Scientist: The target is a LppP/LprE family lipoprotein from Mycobacteriales.

Target sequence: MPATTPAVPASGPCLDVDSPVVTDAIGTLGTDVNGGSWIPRSASEEQIGNCPDLLWVSVDGDGVGDATYQSHVLFFHDGTYLGTATSKPYSYTHVIDSNKNSVSVQYRWLLDDDAFCCPQGGPNIVNFTWNGSAVVADGQFPPS

Starting binder sequence: SLKEELEKNFEEVVEELKKEAKEVAKKEGLSPEAFEELSGFFGDFRFVFKQKEFKSVEELEKWMRRKFVKNVEEFLKQ

This is the structural model for those sequences.
């Protein structure tokens, strides 16, 4: 048994949303555009023994707004924070699928005549893949 | 500056639209709870205003009034 490596948890989630690695990562985001904090809403659920290479946390800004609140998706590999899916946050952003090394994120956006509930822009799906050294995006982000 | 003019106009139009929302609530007979739901999209105006670029006060006001109509129409369909 290696004596100098950090202890590997015997059981539990591959990514603990309450762990320092995640809470510190969220702390780097600042506030949303309406001054809100970033609140985790969903995340990778795999358990130790079956961890994917690419893990994620989706956070929503809690600034006032019913429908247009912003989101970030944060990526992790093997206990290390990799950064956000995008440099700026987007509204109407949802993780819709994931597998061993990839995460699929759906983006929608408002068109000129859309009510705030009801974006008709998109959906665009962007696939984020861990390639062994970095996260690579494939797909189109919302315009502008 | 244009930024300062846009912010002032935004706040003025928001207050005007809040008054119009009250008139809609009266006309439609909305409960206090339904009116609070209807009023929720004013926070969404601010989210979008802070993210969208407007070239003039006229463009901003036109956009806000169009969005108001669309949001009220969608709410009343429910």
């Amino acid at each position: 048994m290696p004596a100098t490596t950090p202890a590997v948890p015997a059981s539990g989630p591959c990514l603990d949303v309450d762990s320092p690695v995640v809470t510190d990562a969220i702390g780097t985001l600042g506030t949303d555009v309406n001054g809100g904090s970033w609140i985790p809403r969903s995340a990778s659920e795999e358990q130790i023994g079956n961890c994917p290479d690419l893990l994620w946390v989706s956070v929503d800004g809690d600034g006032v707004g019913d429908a247009t609140y912003q989101s970030h998706v944060l990526f992790f590999h093997d206990g290390t924070y990799l950064g956000t899916a995008t440099s700026k946050p987007y509204s109407y952003t949802h993780v819709i699928d994931s597998n061993k090394n990839s995460v699929s994120v759906q983006y929608r956006w408002l068109l000129d005549d859309d009510a705030f509930c009801c974006p008709q822009g998109g959906p665009n799906i962007v696939n984020f893949t861990w390639n062994g050294s970095a996260v690579v995006a494939d797909g189109q982000f919302p315009p502008s | 500056s244009l930024k300062e003019e846009l912010e002032k106009n935004f706040e003025e139009v928001v207050e005007e639209l809040k008054k119009e929302a009250k008139e809609v609530a009266k006309k439609e007979g909305l409960s206090p709870e339904a009116f609070e739901e209807l009023s929720g999209f004013f926070g969404d105006f601010r989210f979008v205003f802070k993210q969208k670029e407007f070239k003039s006060v006229e463009e901003l006001e036109k956009w806000m009034r169009r969005k108001f109509v669309k949001n009220v129409e969608e709410f009343l369909k429910q």

All structures and binding effects discussed here are computed predictions, not measurements.

What does D44P do to the starting binder?

Colleague: It is predicted to bind far worse. Asp44, in the binder's second helix, hydrogen-bonds to the backbone of target Asp66, Ala67 and Thr68, and makes a further bond to Thr68. Proline still rests against target Thr68 and Phe116, but loses these bonds and may distort the helix.

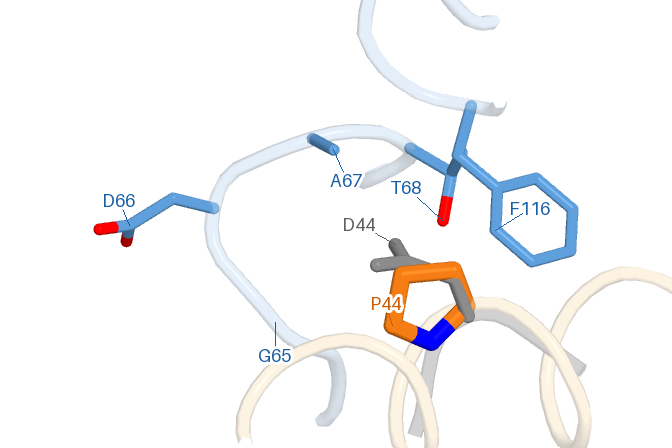
D44P near target Asp66, Ala67 and Thr68, with the old side chain in gray, the new one in orange and target residues in blue. Only one of the repeated predictions is pictured each time, with dashes for its possible hydrogen bonds; the description keeps to bonds found in a majority of the models.

Scientist: What about G40Q/F41L?

Colleague: This mutant ranks better and becomes the current lead. Both positions lie in the second helix. Gly40 only grazes target Asp66, whereas glutamine reaches out to pack against it, and Leu41 meets target Phe116 as phenylalanine did. The added contact may help, but the replacements come together, so neither can take the credit.

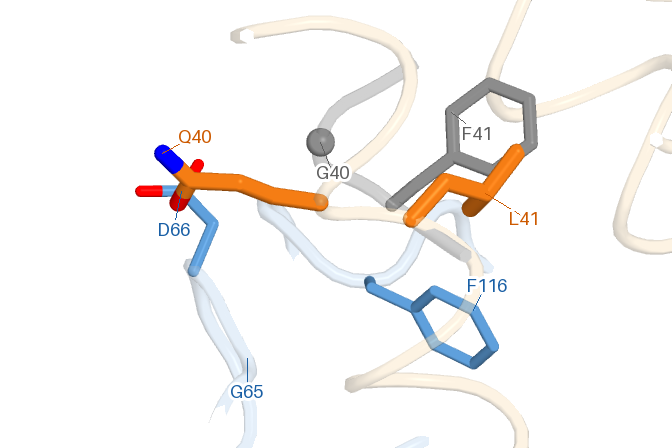
G40Q/F41L with target Gly65, Asp66 and Phe116.

Scientist: With those carried forward, how does K67A/N71R fare?

Colleague: It is a large predicted loss, with no reliable bound arrangement. In the current lead's third helix, Lys67 hydrogen-bonds to the backbone of target Leu111, Asp112 and Asp114, and Asn71 to that of Phe116. Alanine cannot make lysine's bonds, and arginine may be too long for asparagine's place. Either could be responsible.

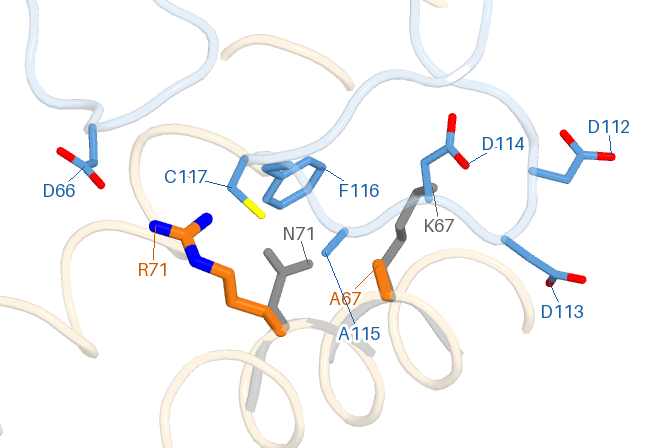
K67A/N71R laid onto the earlier design's pose, beside target Asp112, Asp114 and Phe116.

Scientist: And G43F/D44N?

Colleague: That ranks worse. Gly43, in the second helix, has a backbone hydrogen bond to target Asn34, while phenylalanine leans on target Val64 instead. Asn44 keeps a bond to target Thr68 but loses those to the loop's backbone. An amide may replace the carboxylate poorly, or the new ring may crowd the loop.

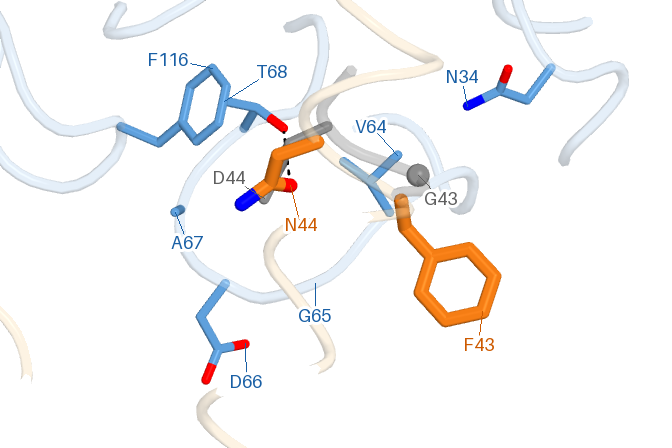
G43F/D44N with target Asn34, Val64 and Thr68.

Scientist: What happens with N71L/E74D?

Colleague: The mutant scores far below the current lead. Leu71 touches target Phe116 but cannot hydrogen-bond to its backbone. Glu74, also in the third helix, lies against target Ala115, Cys117 and Cys118, and the shorter aspartate finds no stable contact. A salt bridge appearing between binder Lys52 and target Asp112 evidently does not compensate.

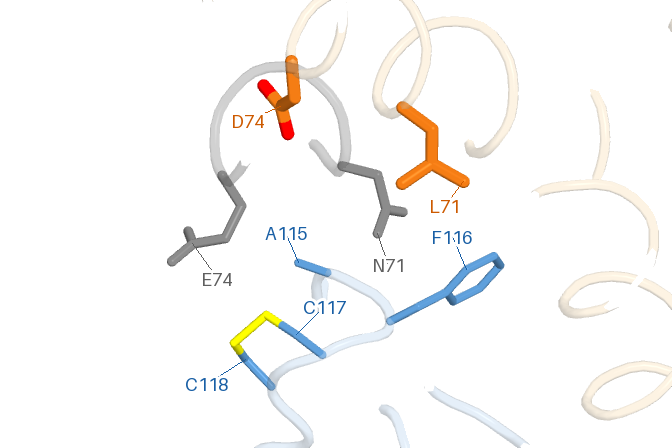
N71L/E74D with target Ala115, Phe116, Cys117 and Cys118.

Scientist: How about L41M/G43I?

Colleague: It is predicted to weaken binding. Methionine keeps leucine's contact with target Phe116. Ile43 gives up the backbone bond to target Asn34 and settles against target Gly65, which binder Asp44 no longer touches. Crowding at position 43 is plausible, though this pair cannot establish it.

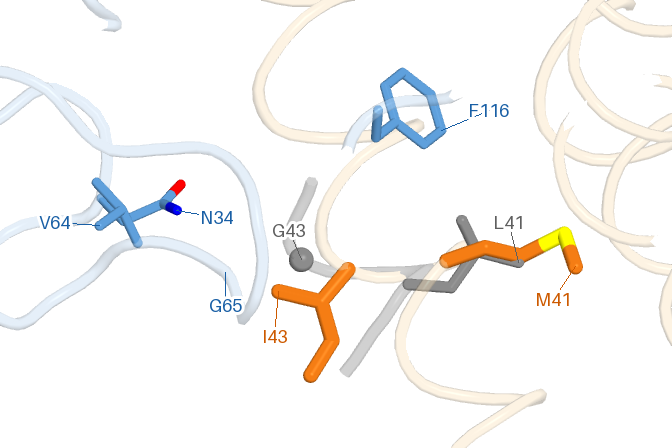
L41M/G43I with target Asn34, Gly65 and Phe116.

Scientist: What does F47I do?

Colleague: It ranks about the same, so Phe47 stays. From the second helix, that ring spreads over target Asp32 to Asn34, Gly63 to Gly65 and Thr68 to Gln70. Isoleucine retains only Val33, Thr68 and Gln70, which suggests the ring's broad coverage is dispensable.

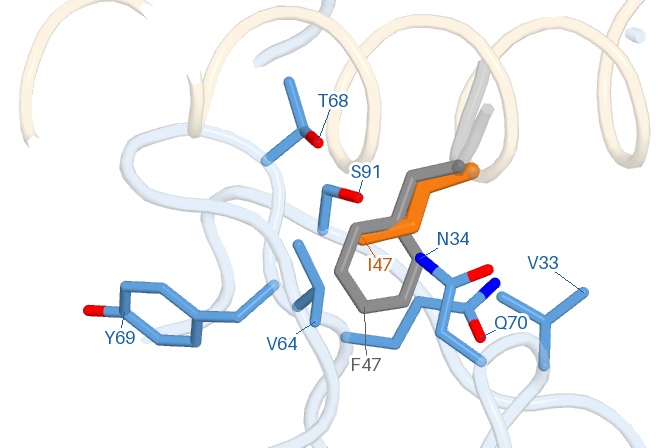
F47I with target Val33, Thr68 and Gln70.

Scientist: And G43R/D44P?

Colleague: That is a predicted loss. Arg43 merely brushes target Val64 to Asp66, and the backbone bond to target Asn34 disappears. Pro44 touches the target loop without making aspartate's hydrogen bonds. Their absence is a likely cost, given how proline fares alone.

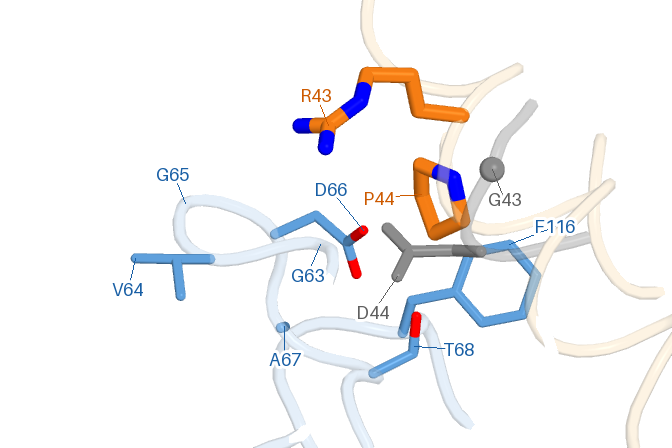
G43R/D44P with target Val64, Gly65, Asp66 and Thr68.

Scientist: What about D44M?

Colleague: It is predicted to bind far worse. Methionine lies against target Tyr92 and Phe116, abandoning the loop from Gly65 to Thr68. Since methionine suits helices well, the trouble at this position probably goes beyond proline's shape: the loop seems to need a short hydrogen-bond acceptor.

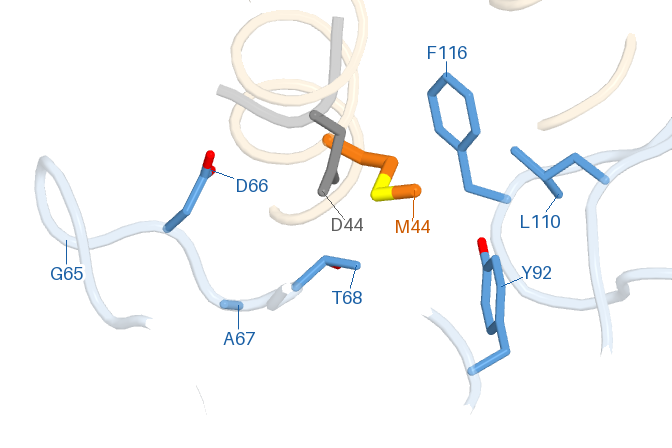
D44M with target Thr68, Tyr92 and Phe116.

Scientist: How does F47R do?

Colleague: It scores above the current lead and takes its place. Arginine preserves the packing against target Val33, Thr68 and Tyr69. It adds a salt bridge to target Asp66 and hydrogen bonds to Thr68 and the backbone of Asp62. Binder Asp44 loses its bond to the Asp66 backbone, but a positive charge apparently suits this acidic loop better than either hydrophobic side chain.

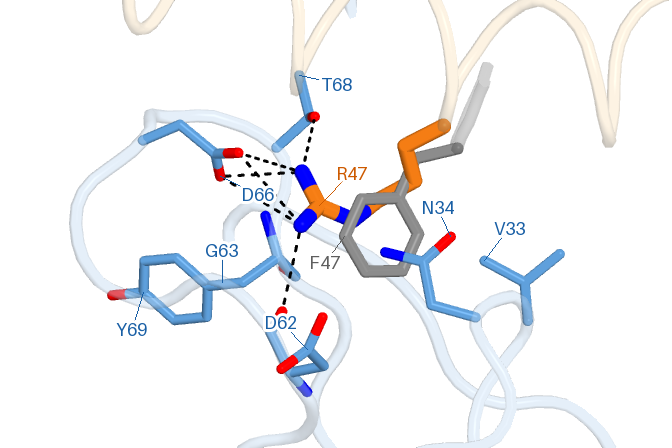
F47R with target Val33, Asp62, Asp66 and Thr68.

Scientist: With Arg47 in place, what does N71L do alone?

Colleague: It ranks far worse. Leucine packs against target Ala115 and Phe116 as asparagine does, but lacks the bond to the Phe116 backbone. Binder Glu74 also loses touch with target Cys117 and Cys118. Asparagine's amide probably holds this part of the helix in position, and N71L may explain much of the predicted loss with N71L/E74D.

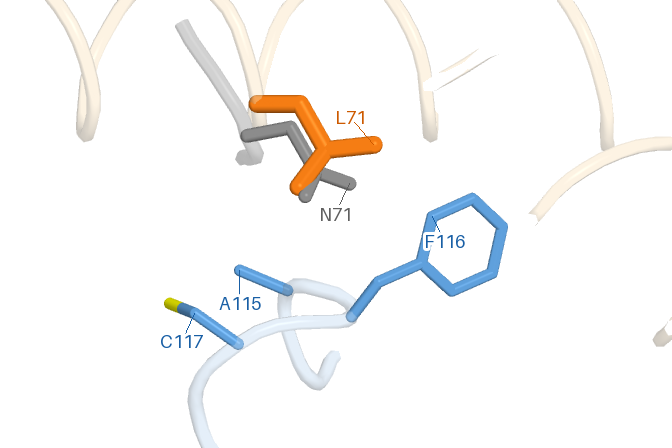
N71L with target Ala115, Phe116 and Cys117.

Scientist: And E74M?

Colleague: There is no clear predicted change, and Glu74 stays. Methionine covers the same target residues, Ala115, Cys117 and Cys118. Reach may therefore matter more here than charge, which fits the shorter aspartate losing contact.

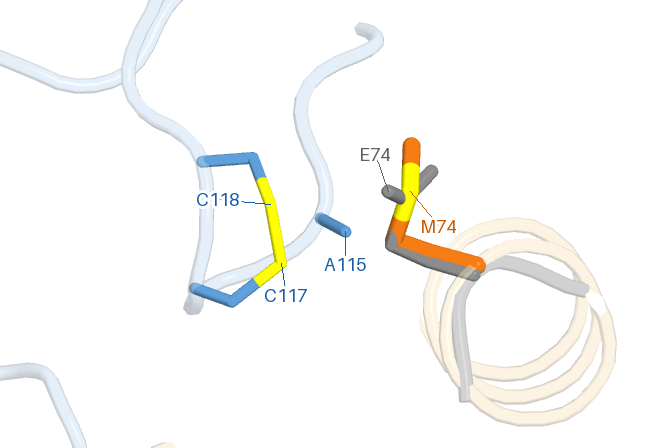
E74M with target Ala115, Cys117 and Cys118.

Scientist: What about V48F?

Colleague: This replacement is predicted to weaken binding. Val48, in the second helix, sits against target Thr68 and Phe116. Phenylalanine keeps both and reaches target Leu110 as well. The contacts do not explain the result, although the ring may be too bulky for the space.

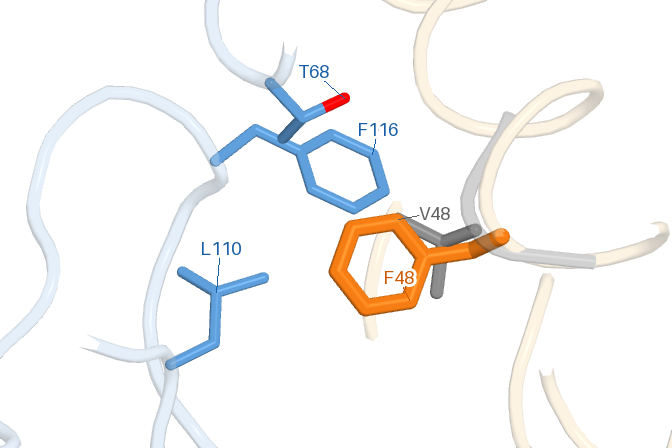
V48F with target Thr68, Leu110 and Phe116.

Scientist: How does Q51R fare?

Colleague: It scores below the current lead. Gln51, in the second helix, hydrogen-bonds to Gln70 on a target strand. Arginine only packs against that residue and bonds to the backbone of target Pro89 instead. Its length or charge may fit this site poorly.

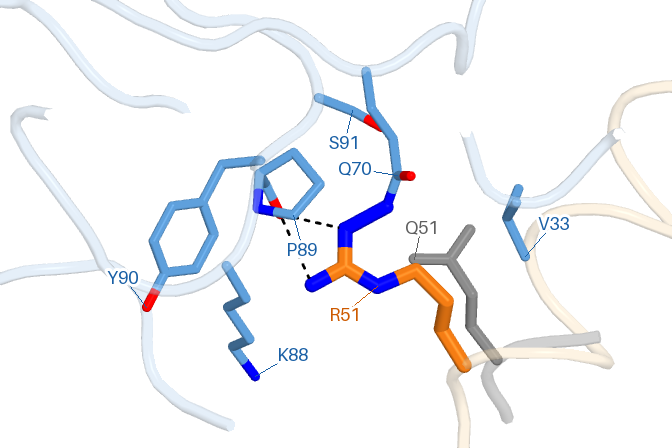
Q51R with target Gln70 and Pro89.

Scientist: And L41M by itself?

Colleague: It ranks about level, so Leu41 remains. In the current lead, leucine only skims target Phe116. Methionine makes fuller contact, but binder Val48 loses its own contact with that ring. This points toward G43I as the problem in L41M/G43I, although the lead has changed since.

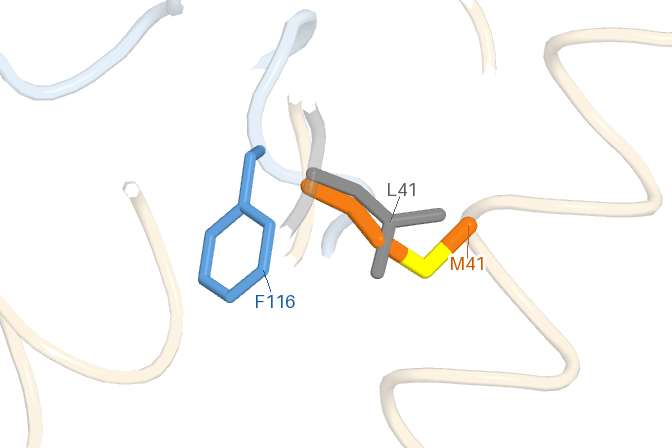
L41M with target Phe116.

Scientist: What does R66N do?

Colleague: Predicted binding is essentially unchanged, and the replacement is not kept. Arg66, in the binder's third helix, forms a salt bridge with target Asp113, and asparagine hydrogen-bonds to the same residue. A neutral polar partner appears to suffice.

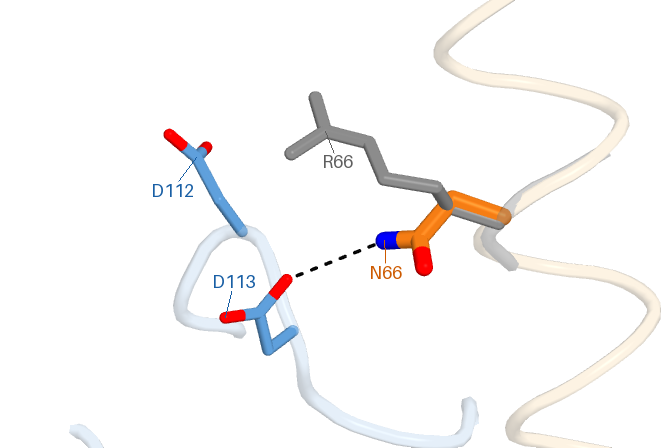
R66N with target Asp112 and Asp113.

Scientist: How about K50I/Q51L?

Colleague: The pair scores about the same, leaving the current lead in place. In the second helix, Ile50 keeps lysine's packing on target Val33 but drops its hydrogen bond to target Asn34. Leu51 packs against target Gln70 instead of bonding to it. These bonds seem optional, so losing the Gln70 bond probably does not explain Q51R by itself.

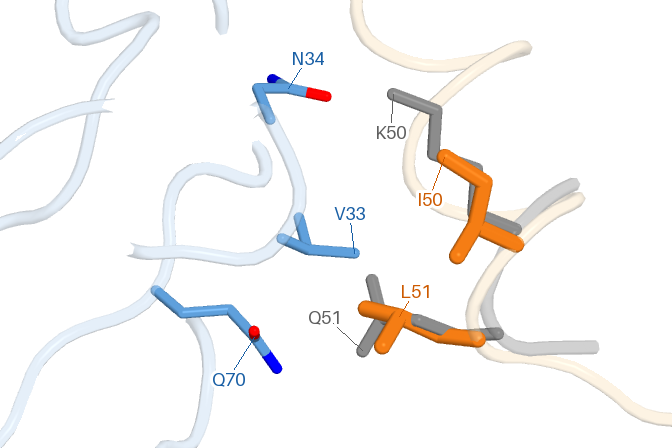
K50I/Q51L with target Val33, Asn34 and Gln70.

Scientist: And W63V?

Colleague: It is predicted to bind worse. Trp63, in the third helix, makes only glancing contact with target Phe116, while valine touches target Asp112. Elsewhere, binder Arg47 trades its bond to the backbone of target Asp62 for one to Val64. The tryptophan may support the binder's own packing, but its slight target contact does not explain the result.

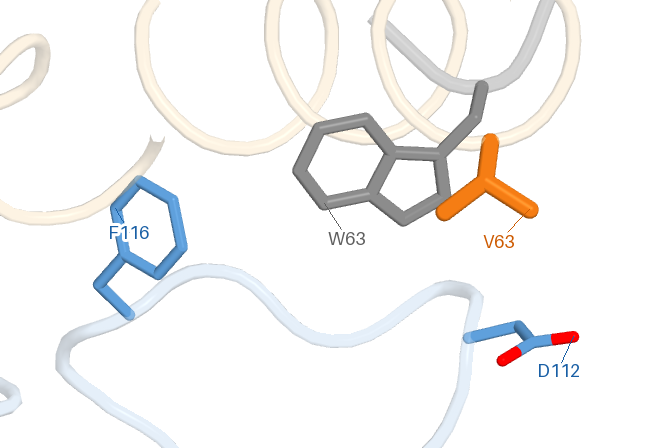
W63V with target Asp112 and Phe116.

Scientist: What happens with F45M/R47P?

Colleague: The mutant ranks worse. Met45, in the second helix, keeps phenylalanine's contact with target Phe116. Pro47 touches target Val33, Val64 and Thr68, but forfeits arginine's hydrogen bonds and its salt bridge to target Asp66, and may strain the helix. That is the likelier cause, though F45M is not tested alone.

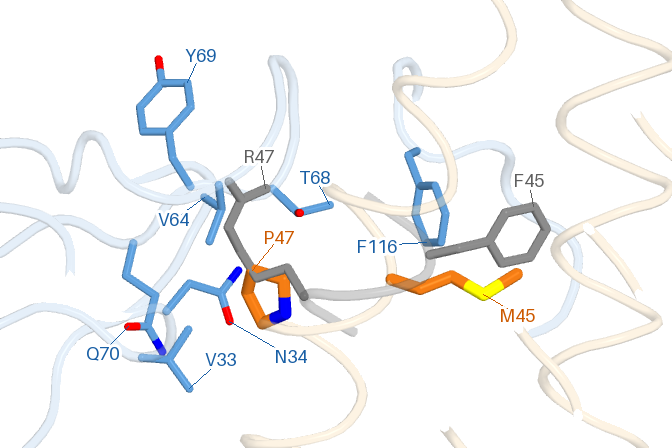
F45M/R47P with target Val33, Val64, Thr68 and Phe116.

Scientist: Which design comes out best overall?

Colleague: The one carrying G40Q/F41L/F47R. It ranks far better than the starting binder, and its interface is predicted with confidence.

Final binder sequence: SLKEELEKNFEEVVEELKKEAKEVAKKEGLSPEAFEELSQLFGDFRRVFKQKEFKSVEELEKWMRRKFVKNVEEFLKQ

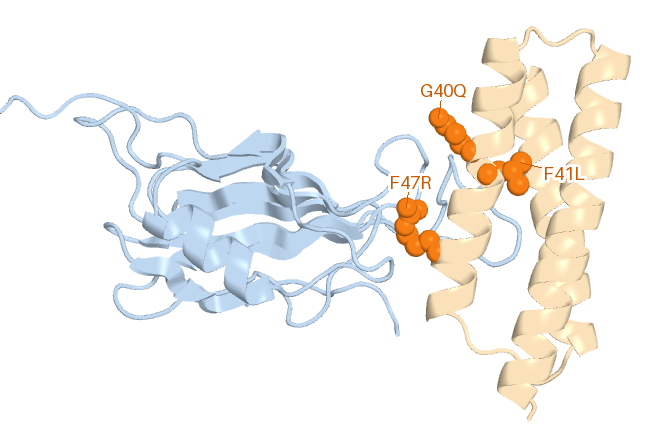
The whole final complex, with the target in pale blue, the binder in pale orange and the side chains that differ from the start as orange spheres.

Scientist: So what does this target want from a binder?

Colleague: The predictions favor polar side chains that bond to the backbone of its acidic loops. On the binder's second helix, that means a short acceptor, Asp44, facing target Ala67 and Thr68, despite the like charge of Asp66 nearby. Beside it, they favor the long, positive Arg47, which reaches target Asp62 and Asp66. On the third helix, they favor the amide of Asn71 at the backbone of target Phe116, and probably Lys67 at Leu111, Asp112 and Asp114, although that lysine is never changed alone.

Binder Phe45 and the compact Val48 supply hydrophobic packing around target Phe116. Gln40 and Leu41 are favored as a pair, and Trp63 is worth keeping. Binder positions 41, 50, 51, 66 and 74 allow some variation, with a long side chain seemingly suiting 74.

The predictions argue against trading the hydrogen bonds at binder positions 44 and 71 for hydrophobic contact, and against phenylalanine at 48 or arginine at 51. Proline in the second helix and bulk in place of Gly43 also look unfavorable, though the evidence for Gly43 comes only from paired replacements.